Substitutions in a nanobody against a Bacteroidia cofactor biosynthesis protein

The starting design is a 125-residue nanobody with no confidently predicted position on its target, a dinitrogenase iron-molybdenum cofactor biosynthesis domain-containing protein from Bacteroidia. All structures and binding effects described here are computed, not measured.

Target sequence: MIIAIAANKNNLKALVDPHFGKCNWFCLYDTETHQNSFIENPASQNQENAGCDAAELLLVENISMAVAGRFGSKVVDVFRKNNIQMVIPEIQQTLSEIINHIK

Starting design: QVQLVESGGGSVQAGGSLRLSCAASGKPNTIFRMGWFRQAPGKEREGVAALYTRLDFAYYADSVKGRFTVSLDNAKNTVYLQMNSLKPEDTALYYCAAWVFRRGRGGGLRIYVYWGQGTQVTVSA

Predicted complex (target, then binder):
């Protein structure tokens, strides 16, 4: 399965971004291959519907789970309708800490 | 590449209705959002209404809420704008827009916007 993790920077030492949709990067982690890649989030500068634009981006990437500090209500509705799990870490964590928790 | 063709514009008296259509061709399956903008003479182009093609979510400018409805026919790759209770201030050239994700050489996605040529709506008092 593919997990998207919101990030400000394109490296595994970055912290999970507090805002889904306005993060600069998504880390895509494949739980079967244990590989990750980074995609730039083109929605990050969108002043109006950044969350919905980012949700469409991640649907194109066929994700099963999204990790961020917060999700907007419209994004929650969209992800629930598409059977995408949303995870909000209880404490501030790095991308590598999230990935190590999953493996 | 996406091509957009608008239709349905015309003249109507205040209080009347019009329905605009915008048919997408080329590679319409890459479209993630479609919408309508308008521009009156001497004014800047403004957003009117838009919807996400897969998220089943639409949004509207405050000036048209309750009067205009945007909808999509995915089978025809066509977005519609039903305009009711039209006012003279709705007079403008109406443009269809489509937002597309395109994957770049580095594997990242970018957003491109394609525009139609516009269809005139004129509302007389």
């Amino acid at each position: 399965m593919i997990i998207a993790i919101a990030a400000n920077k394109n490296n595994l030492k970055a912290l999970v971004d507090p805002h889904f949709g306005k993060c600069n990067w998504f880390c895509l982690y494949d739980t079967e291959t244990h590989q990750n890649s980074f995609i730039e989030n083109p929605a990050s500068q969108n002043q109006e519907n950044a969350g919905c634009d980012a949700a469409e981006l991640l649907l194109v990437e066929n994700i099963s789970m999204a990790v961020a500090g917060r999700f907007g209500s419209k994004v929650v509705d969209v992800f629930r309708k598409n059977n995408i799990q949303m995870v909000i870490p209880e404490i501030q964590q790095t991308l590598s800490e999230i990935i190590n928790h999953i493996k | 590449q996406v091509q957009l063709v608008e239709s349905g514009g015309g003249s109507v008296q205040a209080g009347g209705s019009l329905r605009l259509s915008c048919a997408a061709s080329g590679k319409p399956n890459t479209i993630f959002r479609m919408g309508w903008f308008r521009q009156a003479p001497g004014k800047e182009r403004e957003g009117v209404a838009a919807l996400y093609t897969r998220l089943d979510f639409a949004y509207y400018a405050d000036s048209v809420k309750g009067r205009f409805t945007v909808s999509l026919d995915n089978a025809k790759n066509t977005v519609y704008l039903q305009m009711n209770s039209l006012k003279p201030e709705d007079t403008a050239l109406y443009y269809c827009a489509a937002w597309v994700f395109r994957r770049g050489r580095g594997g990242g996605l970018r957003i491109y916007v394609y525009w139609g040529q516009g269809t005139q709506v004129t509302v007389s008092a």

Residues are numbered sequentially along each chain, not by an antibody scheme. Every substitution is in one of the binder's three recognition loops, CDR1, CDR2 and CDR3. Each trial is built on and compared with the reference, the best design so far.

In the first trial, predicted binding with F32Q+R110W worsens. The pair replaces an aromatic ring in CDR1 with an amide and a positive charge in CDR3 with a bulky ring. Neither design settles into a reliable pose, so contacts cannot explain the decline. The starting design remains the reference.

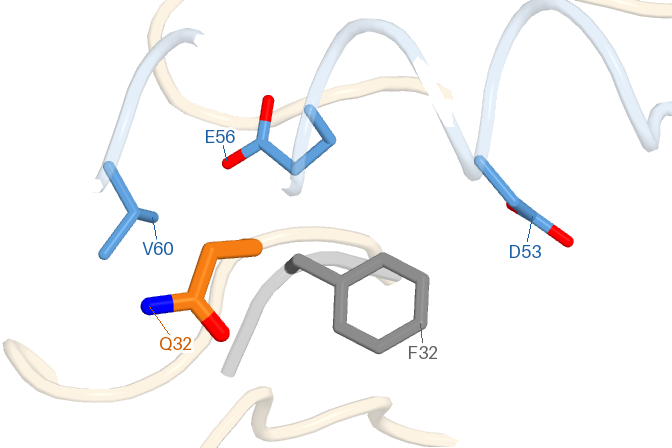
F32Q near target D53, E56 and V60, with the old side chain gray, the new one orange and target residues blue. Each close-up shows one of several predicted models, with close polar atoms joined by dashes; the text goes by what most predictions agree on, which may be fewer bonds.

What R33K+L109V produces in the model is tighter binding. A credible pose now appears, in which binder K33, in CDR1, forms a salt bridge with target D53 and binder V109, in CDR3, rests against target P42. Lysine suits the acidic helix residue, and valine the nonpolar proline ring. Both are smaller than the residues they replace and may fit more easily, though their contributions cannot be separated. This variant becomes the reference.

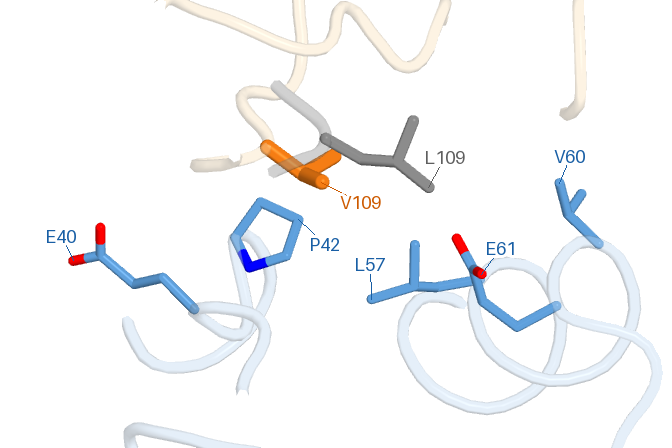
L109V with target E40, P42, L57, V60 and E61.

Once F101M+R110L is introduced into CDR3, the binder is predicted to bind far more loosely. In the reference, the ring of binder F101 lies against target P42, E56 and L57, while binder R110 only grazes that proline. The variant has no dependable pose. Flexible methionine may be a poor replacement for a flat ring, but the lost arginine charge could also matter. Neither substitution is kept.

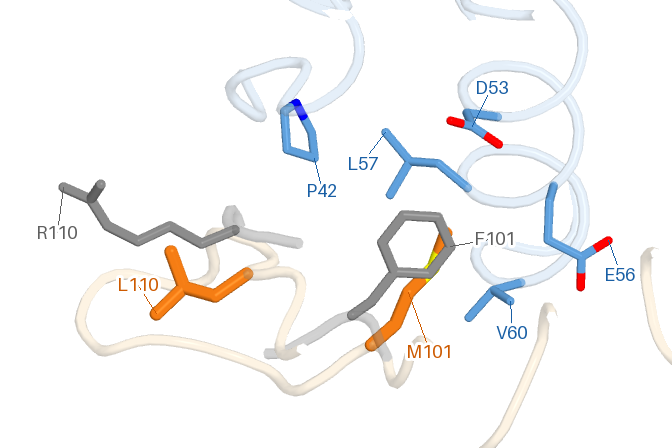
F101M+R110L with target P42, D53, E56, L57 and V60.

According to the prediction, Y52V+Y59R makes the binder much worse at holding the target. Both tyrosines are in CDR2. Binder Y52 packs against target C52, D53 and E56 and hydrogen-bonds to that aspartate, while binder Y59 leans on target N49. Valine has neither the reach nor the hydroxyl of tyrosine, which may be why the variant cannot be placed reliably, although the arginine could share the blame. Both tyrosines stay.

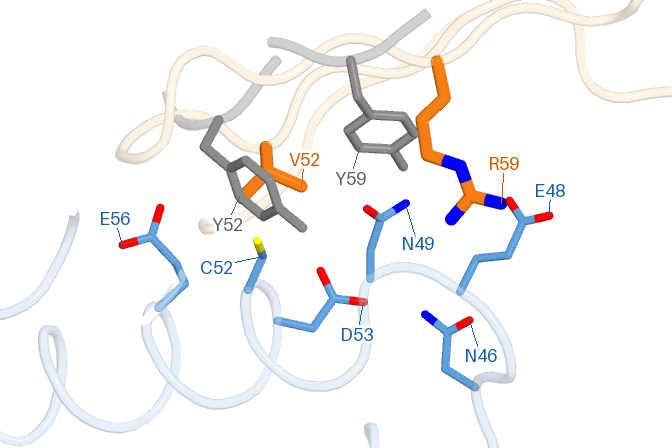
Y52V+Y59R with target N49, C52, D53 and E56.

Computed binding with T53V+G104L improves greatly. Neither binder T53, in CDR2, nor G104, in CDR3, has a steady contact beforehand, and the new L104 has none either. The backbones of binder V53 and R54, however, now hydrogen-bond to target E56. Binder R54 also gains packing against target L59, and binder Y52 against target N49.

Valine resembles threonine in shape but has a methyl in place of the hydroxyl. Since the new bonds use backbone atoms, a plausible reading is that the loop sits better around the glutamate, though an indirect effect of L104 cannot be excluded. Both substitutions enter the reference.

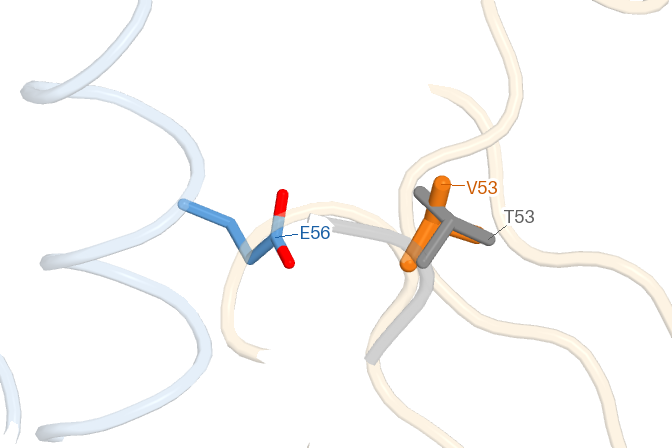
T53V beside target E56.

What F101Y+I111M is expected to produce is much weaker binding. In CDR3, Y101 keeps the phenylalanine's contacts and adds a hydrogen bond to the backbone of target D53. Binder I111 packs against target P42, whereas M111 merely brushes target P42 and N46. Binder V109 gains contact with target L57, but the backbone bonds from binder V53 and R54 to target E56 disappear. The added hydrogen bond may come at the cost of shifting the whole interface. The pair is discarded.

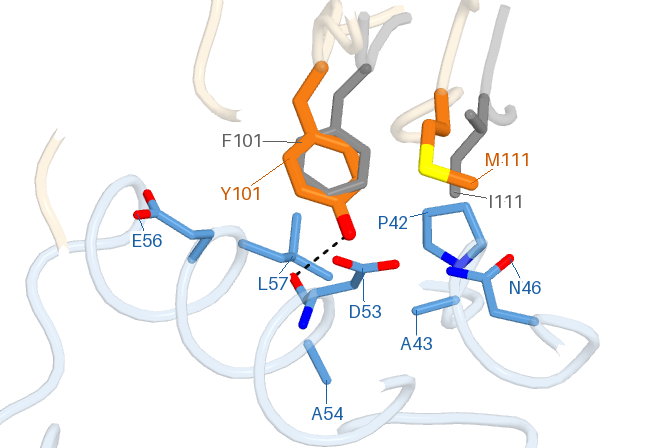
F101Y+I111M with target P42, N46, D53, E56 and L57.

Once L55N is made, the modelled binder holds the target more loosely. Binder L55, in CDR2, nestles among target C52, A55, E56 and V78 and bonds to that glutamate through its backbone. Asparagine makes a hydrogen bond to the glutamate but gives up the packing, and the backbone bonds from binder V53 and R54 go too. New CDR3 contacts with target L57 and A43 do not compensate. This largely nonpolar patch appears to prefer a hydrophobic side chain, and leucine stays.

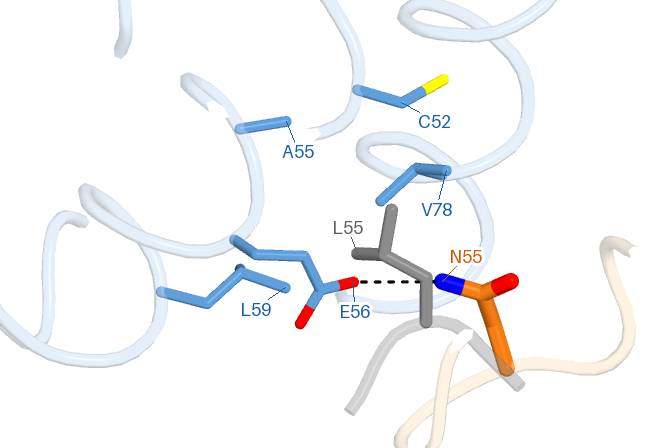
L55N with target C52, A55, E56, L59 and V78.

According to the prediction, G107L+V109Y leaves the binder far worse at holding the target. In the reference, CDR3 meets a target strand: binder G107 makes a backbone-to-backbone hydrogen bond with target E40, and binder V109 bonds to the same residue through its backbone while packing against target I39, E40 and P42.

Both bonds vanish in the variant. Binder L107 scarcely reaches the strand, and Y109 instead packs against target P42 and L57 and hydrogen-bonds to target E61. Binder R103 also loses target I39. The larger side chains probably prevent the close approach that backbone bonding needs. Neither is kept.

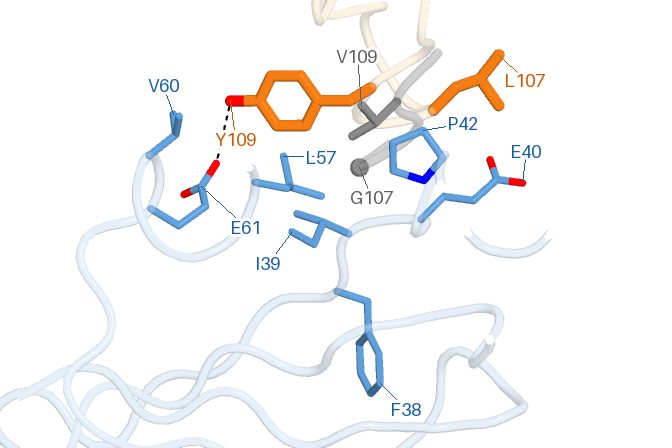
G107L+V109Y with target I39, E40, P42, L57 and E61.

Predicted binding with F57Y holds about steady. Either ring at this CDR2 position packs against target C52 and K74, and tyrosine adds a hydrogen bond to the lysine. Binder Y52 meanwhile loses its packing against target N49. A bond to a flexible lysine may offer little over bonding to water, which would explain the lack of gain. The reference keeps F57.

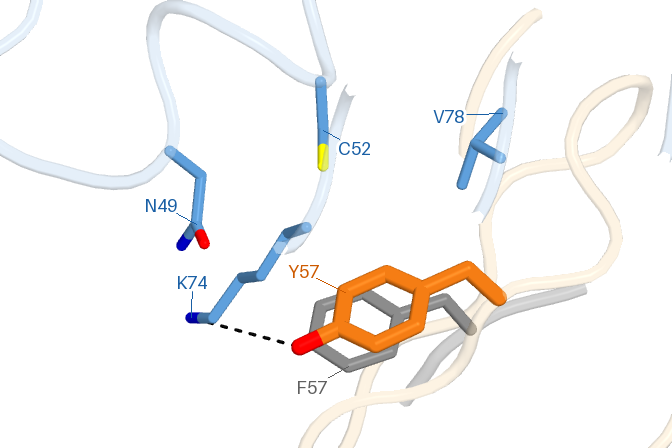
F57Y with target N49, C52, K74 and V78.

What Y52I+Y59N produces in the calculation is far weaker binding. In the current reference, binder Y52 hydrogen-bonds to both target D53 and the backbone of target N49, besides packing against the helix, while binder Y59 makes only glancing contact with target N49. The variant loses any reliable pose. Isoleucine, like valine earlier, offers no ring or hydroxyl, so Y52 seems the greater loss, although both trials also change Y59. The pair is dropped.

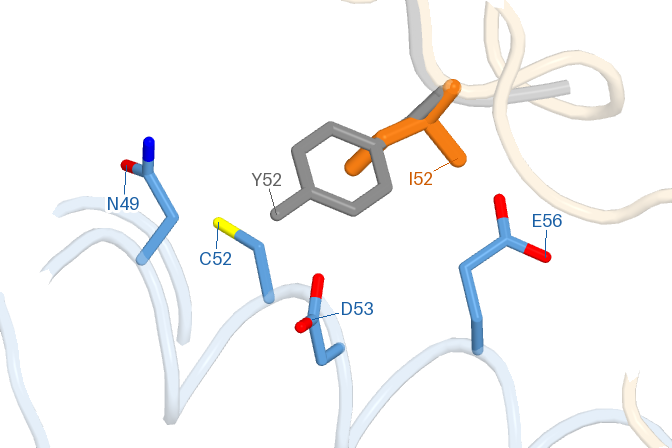
Y52I, laid onto the reference pose, with target N49, C52, D53 and E56.

Once V53I is made, the binder is expected to bind much as before. The backbone hydrogen bond to target E56 persists, and only the packing of binder Y52 against target N49 is lost. Isoleucine is branched and nonpolar like valine, and its extra carbon finds no new contact. V53 is retained.

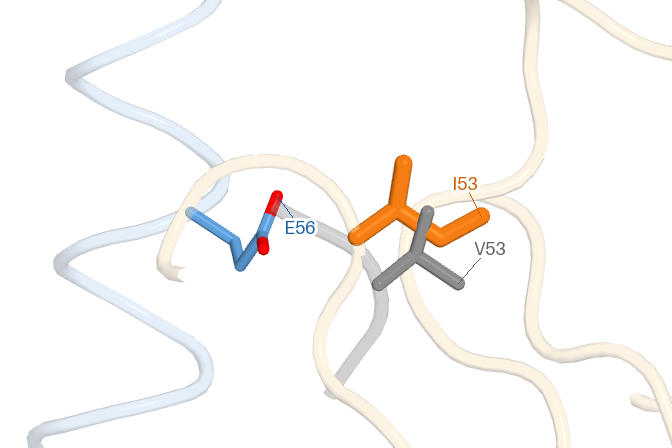
V53I beside target E56.

According to the prediction, F101I makes the binder much worse at holding the target. Isoleucine still touches target E56 and L57 and adds V60, but no longer reaches target P42. Binder V109 picks up target L57, while the backbone bonds from binder V53 and R54 to target E56 are lost. This single substitution suggests that hydrophobicity is not enough: the phenyl ring seems to span the target's loop and helix in a way that also seats CDR2. F101 stays.

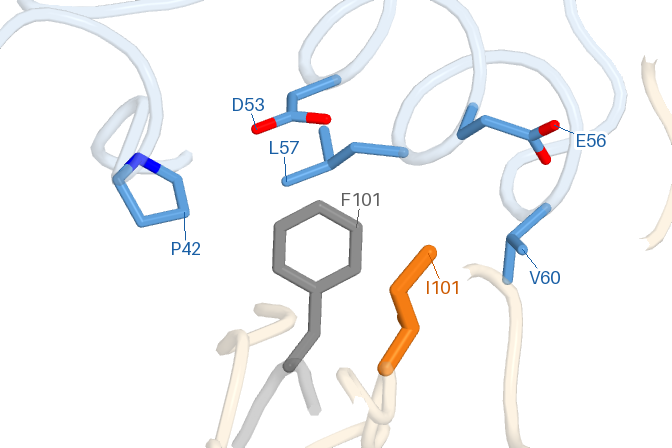
F101I with target P42, D53, E56, L57 and V60.

Modelled binding with F57N worsens sharply. The small, polar asparagine hardly touches target C52 and loses target K74, both of which the ring covers. Packing also lapses between binder R54 and target L59 and between binder R103 and target I39. Since tyrosine is tolerated here, the broad aromatic surface appears to be what counts. The substitution is not kept.

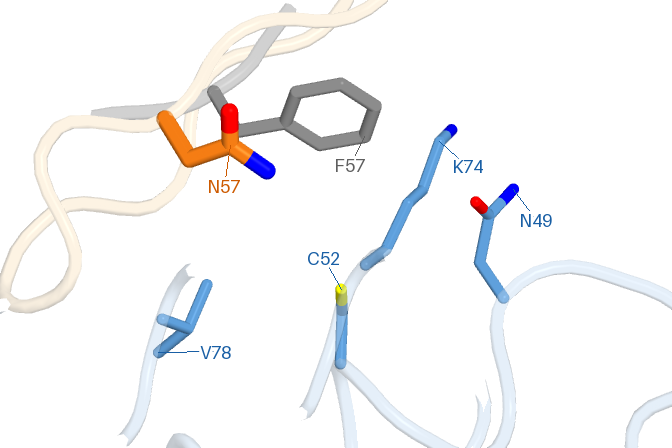
F57N with target N49, C52, K74 and V78.

What V53H is predicted to produce is weaker binding. The backbone bond to target E56 survives, but binder R103 loses contact with target I39, as does binder Y52 its packing against target N49. These changes explain little. A polar ring may suit the loop less well than the branched, nonpolar valine or isoleucine. The reference is unchanged.

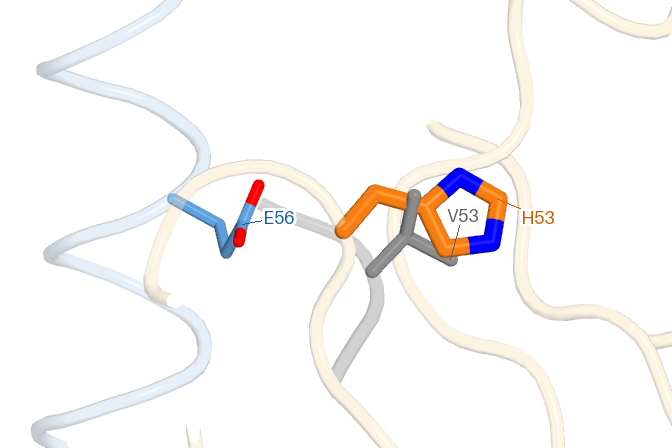
V53H beside target E56.

Once R54H is made, the binder is computed to bind more loosely. Binder R54 bonds through its backbone to target E56 and stretches across target E56, L59 and V60. Histidine keeps the backbone bond and adds another hydrogen bond to the glutamate, but loses the two hydrophobic neighbors. Arginine's length, and perhaps its positive charge beside an acidic helix, seems worth more than the extra bond. R54 stays.

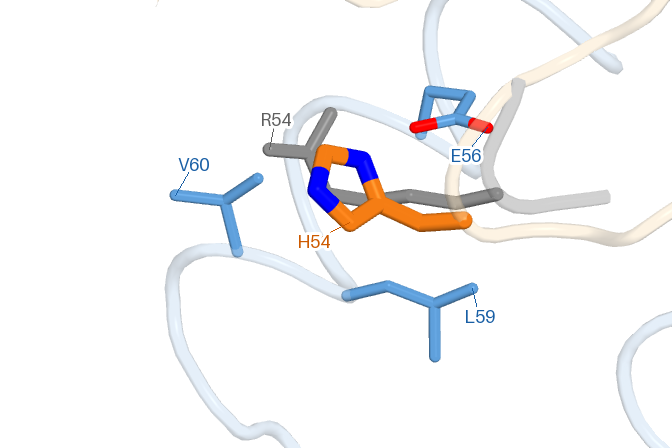
R54H with target E56, L59 and V60.

According to the prediction, G108R makes the binder better at holding the target. Binder G108, in CDR3, only skims target E40, and the arginine touches target E40 and W25 just as lightly. The direct contacts do not account for the gain, although a positive charge near the glutamate or a less flexible loop might help. This variant becomes the reference.

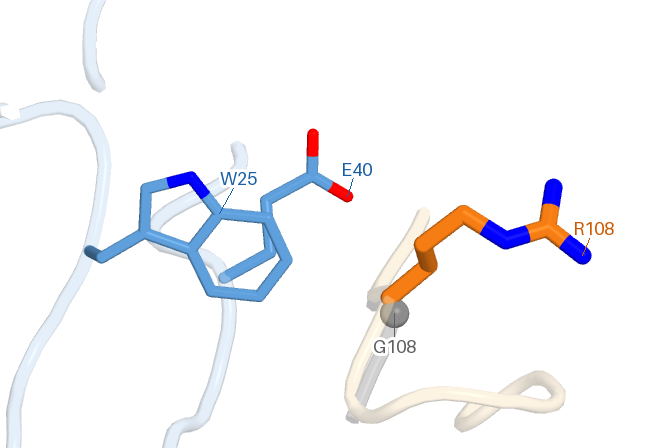
G108R with target W25 and E40.

The best design overall carries R33K+T53V+G104L+G108R+L109V. It has a confident modelled pose and is predicted to bind far better than the starting design.

Final design: QVQLVESGGGSVQAGGSLRLSCAASGKPNTIFKMGWFRQAPGKEREGVAALYVRLDFAYYADSVKGRFTVSLDNAKNTVYLQMNSLKPEDTALYYCAAWVFRRLRGGRVRIYVYWGQGTQVTVSA

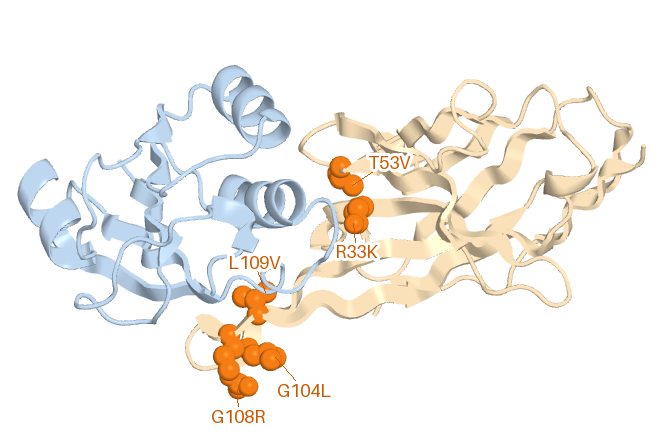
The final complex, with the target pale blue, the binder pale orange and side chains that differ from the start as orange spheres.

The predictions favor a binder that grips the target's acidic helix around D53 and E56 together with the strand and loop from I39 to P42. On the helix side, they favor tyrosine at binder position 52, a branched nonpolar residue at 53, arginine at 54, leucine at 55 and an aromatic ring at 57, with the backbone of 53 to 55 bonding to target E56. In CDR3, they favor phenylalanine at 101 to bridge helix and loop. Glycine at 107, valine at 109 and isoleucine at 111 fit along the strand and proline, though these were changed only in pairs.

Positive charge complements this surface. In the final model, binder K33, R54, R103 and R110 form salt bridges with target D53, E56, E61 and E40, respectively, and arginine is also favored at binder position 108. The predictions argue against removing the packed aromatic rings, making position 55 polar, crowding the CDR3 backbone where it meets the strand, or trading established packing for one more hydrogen bond.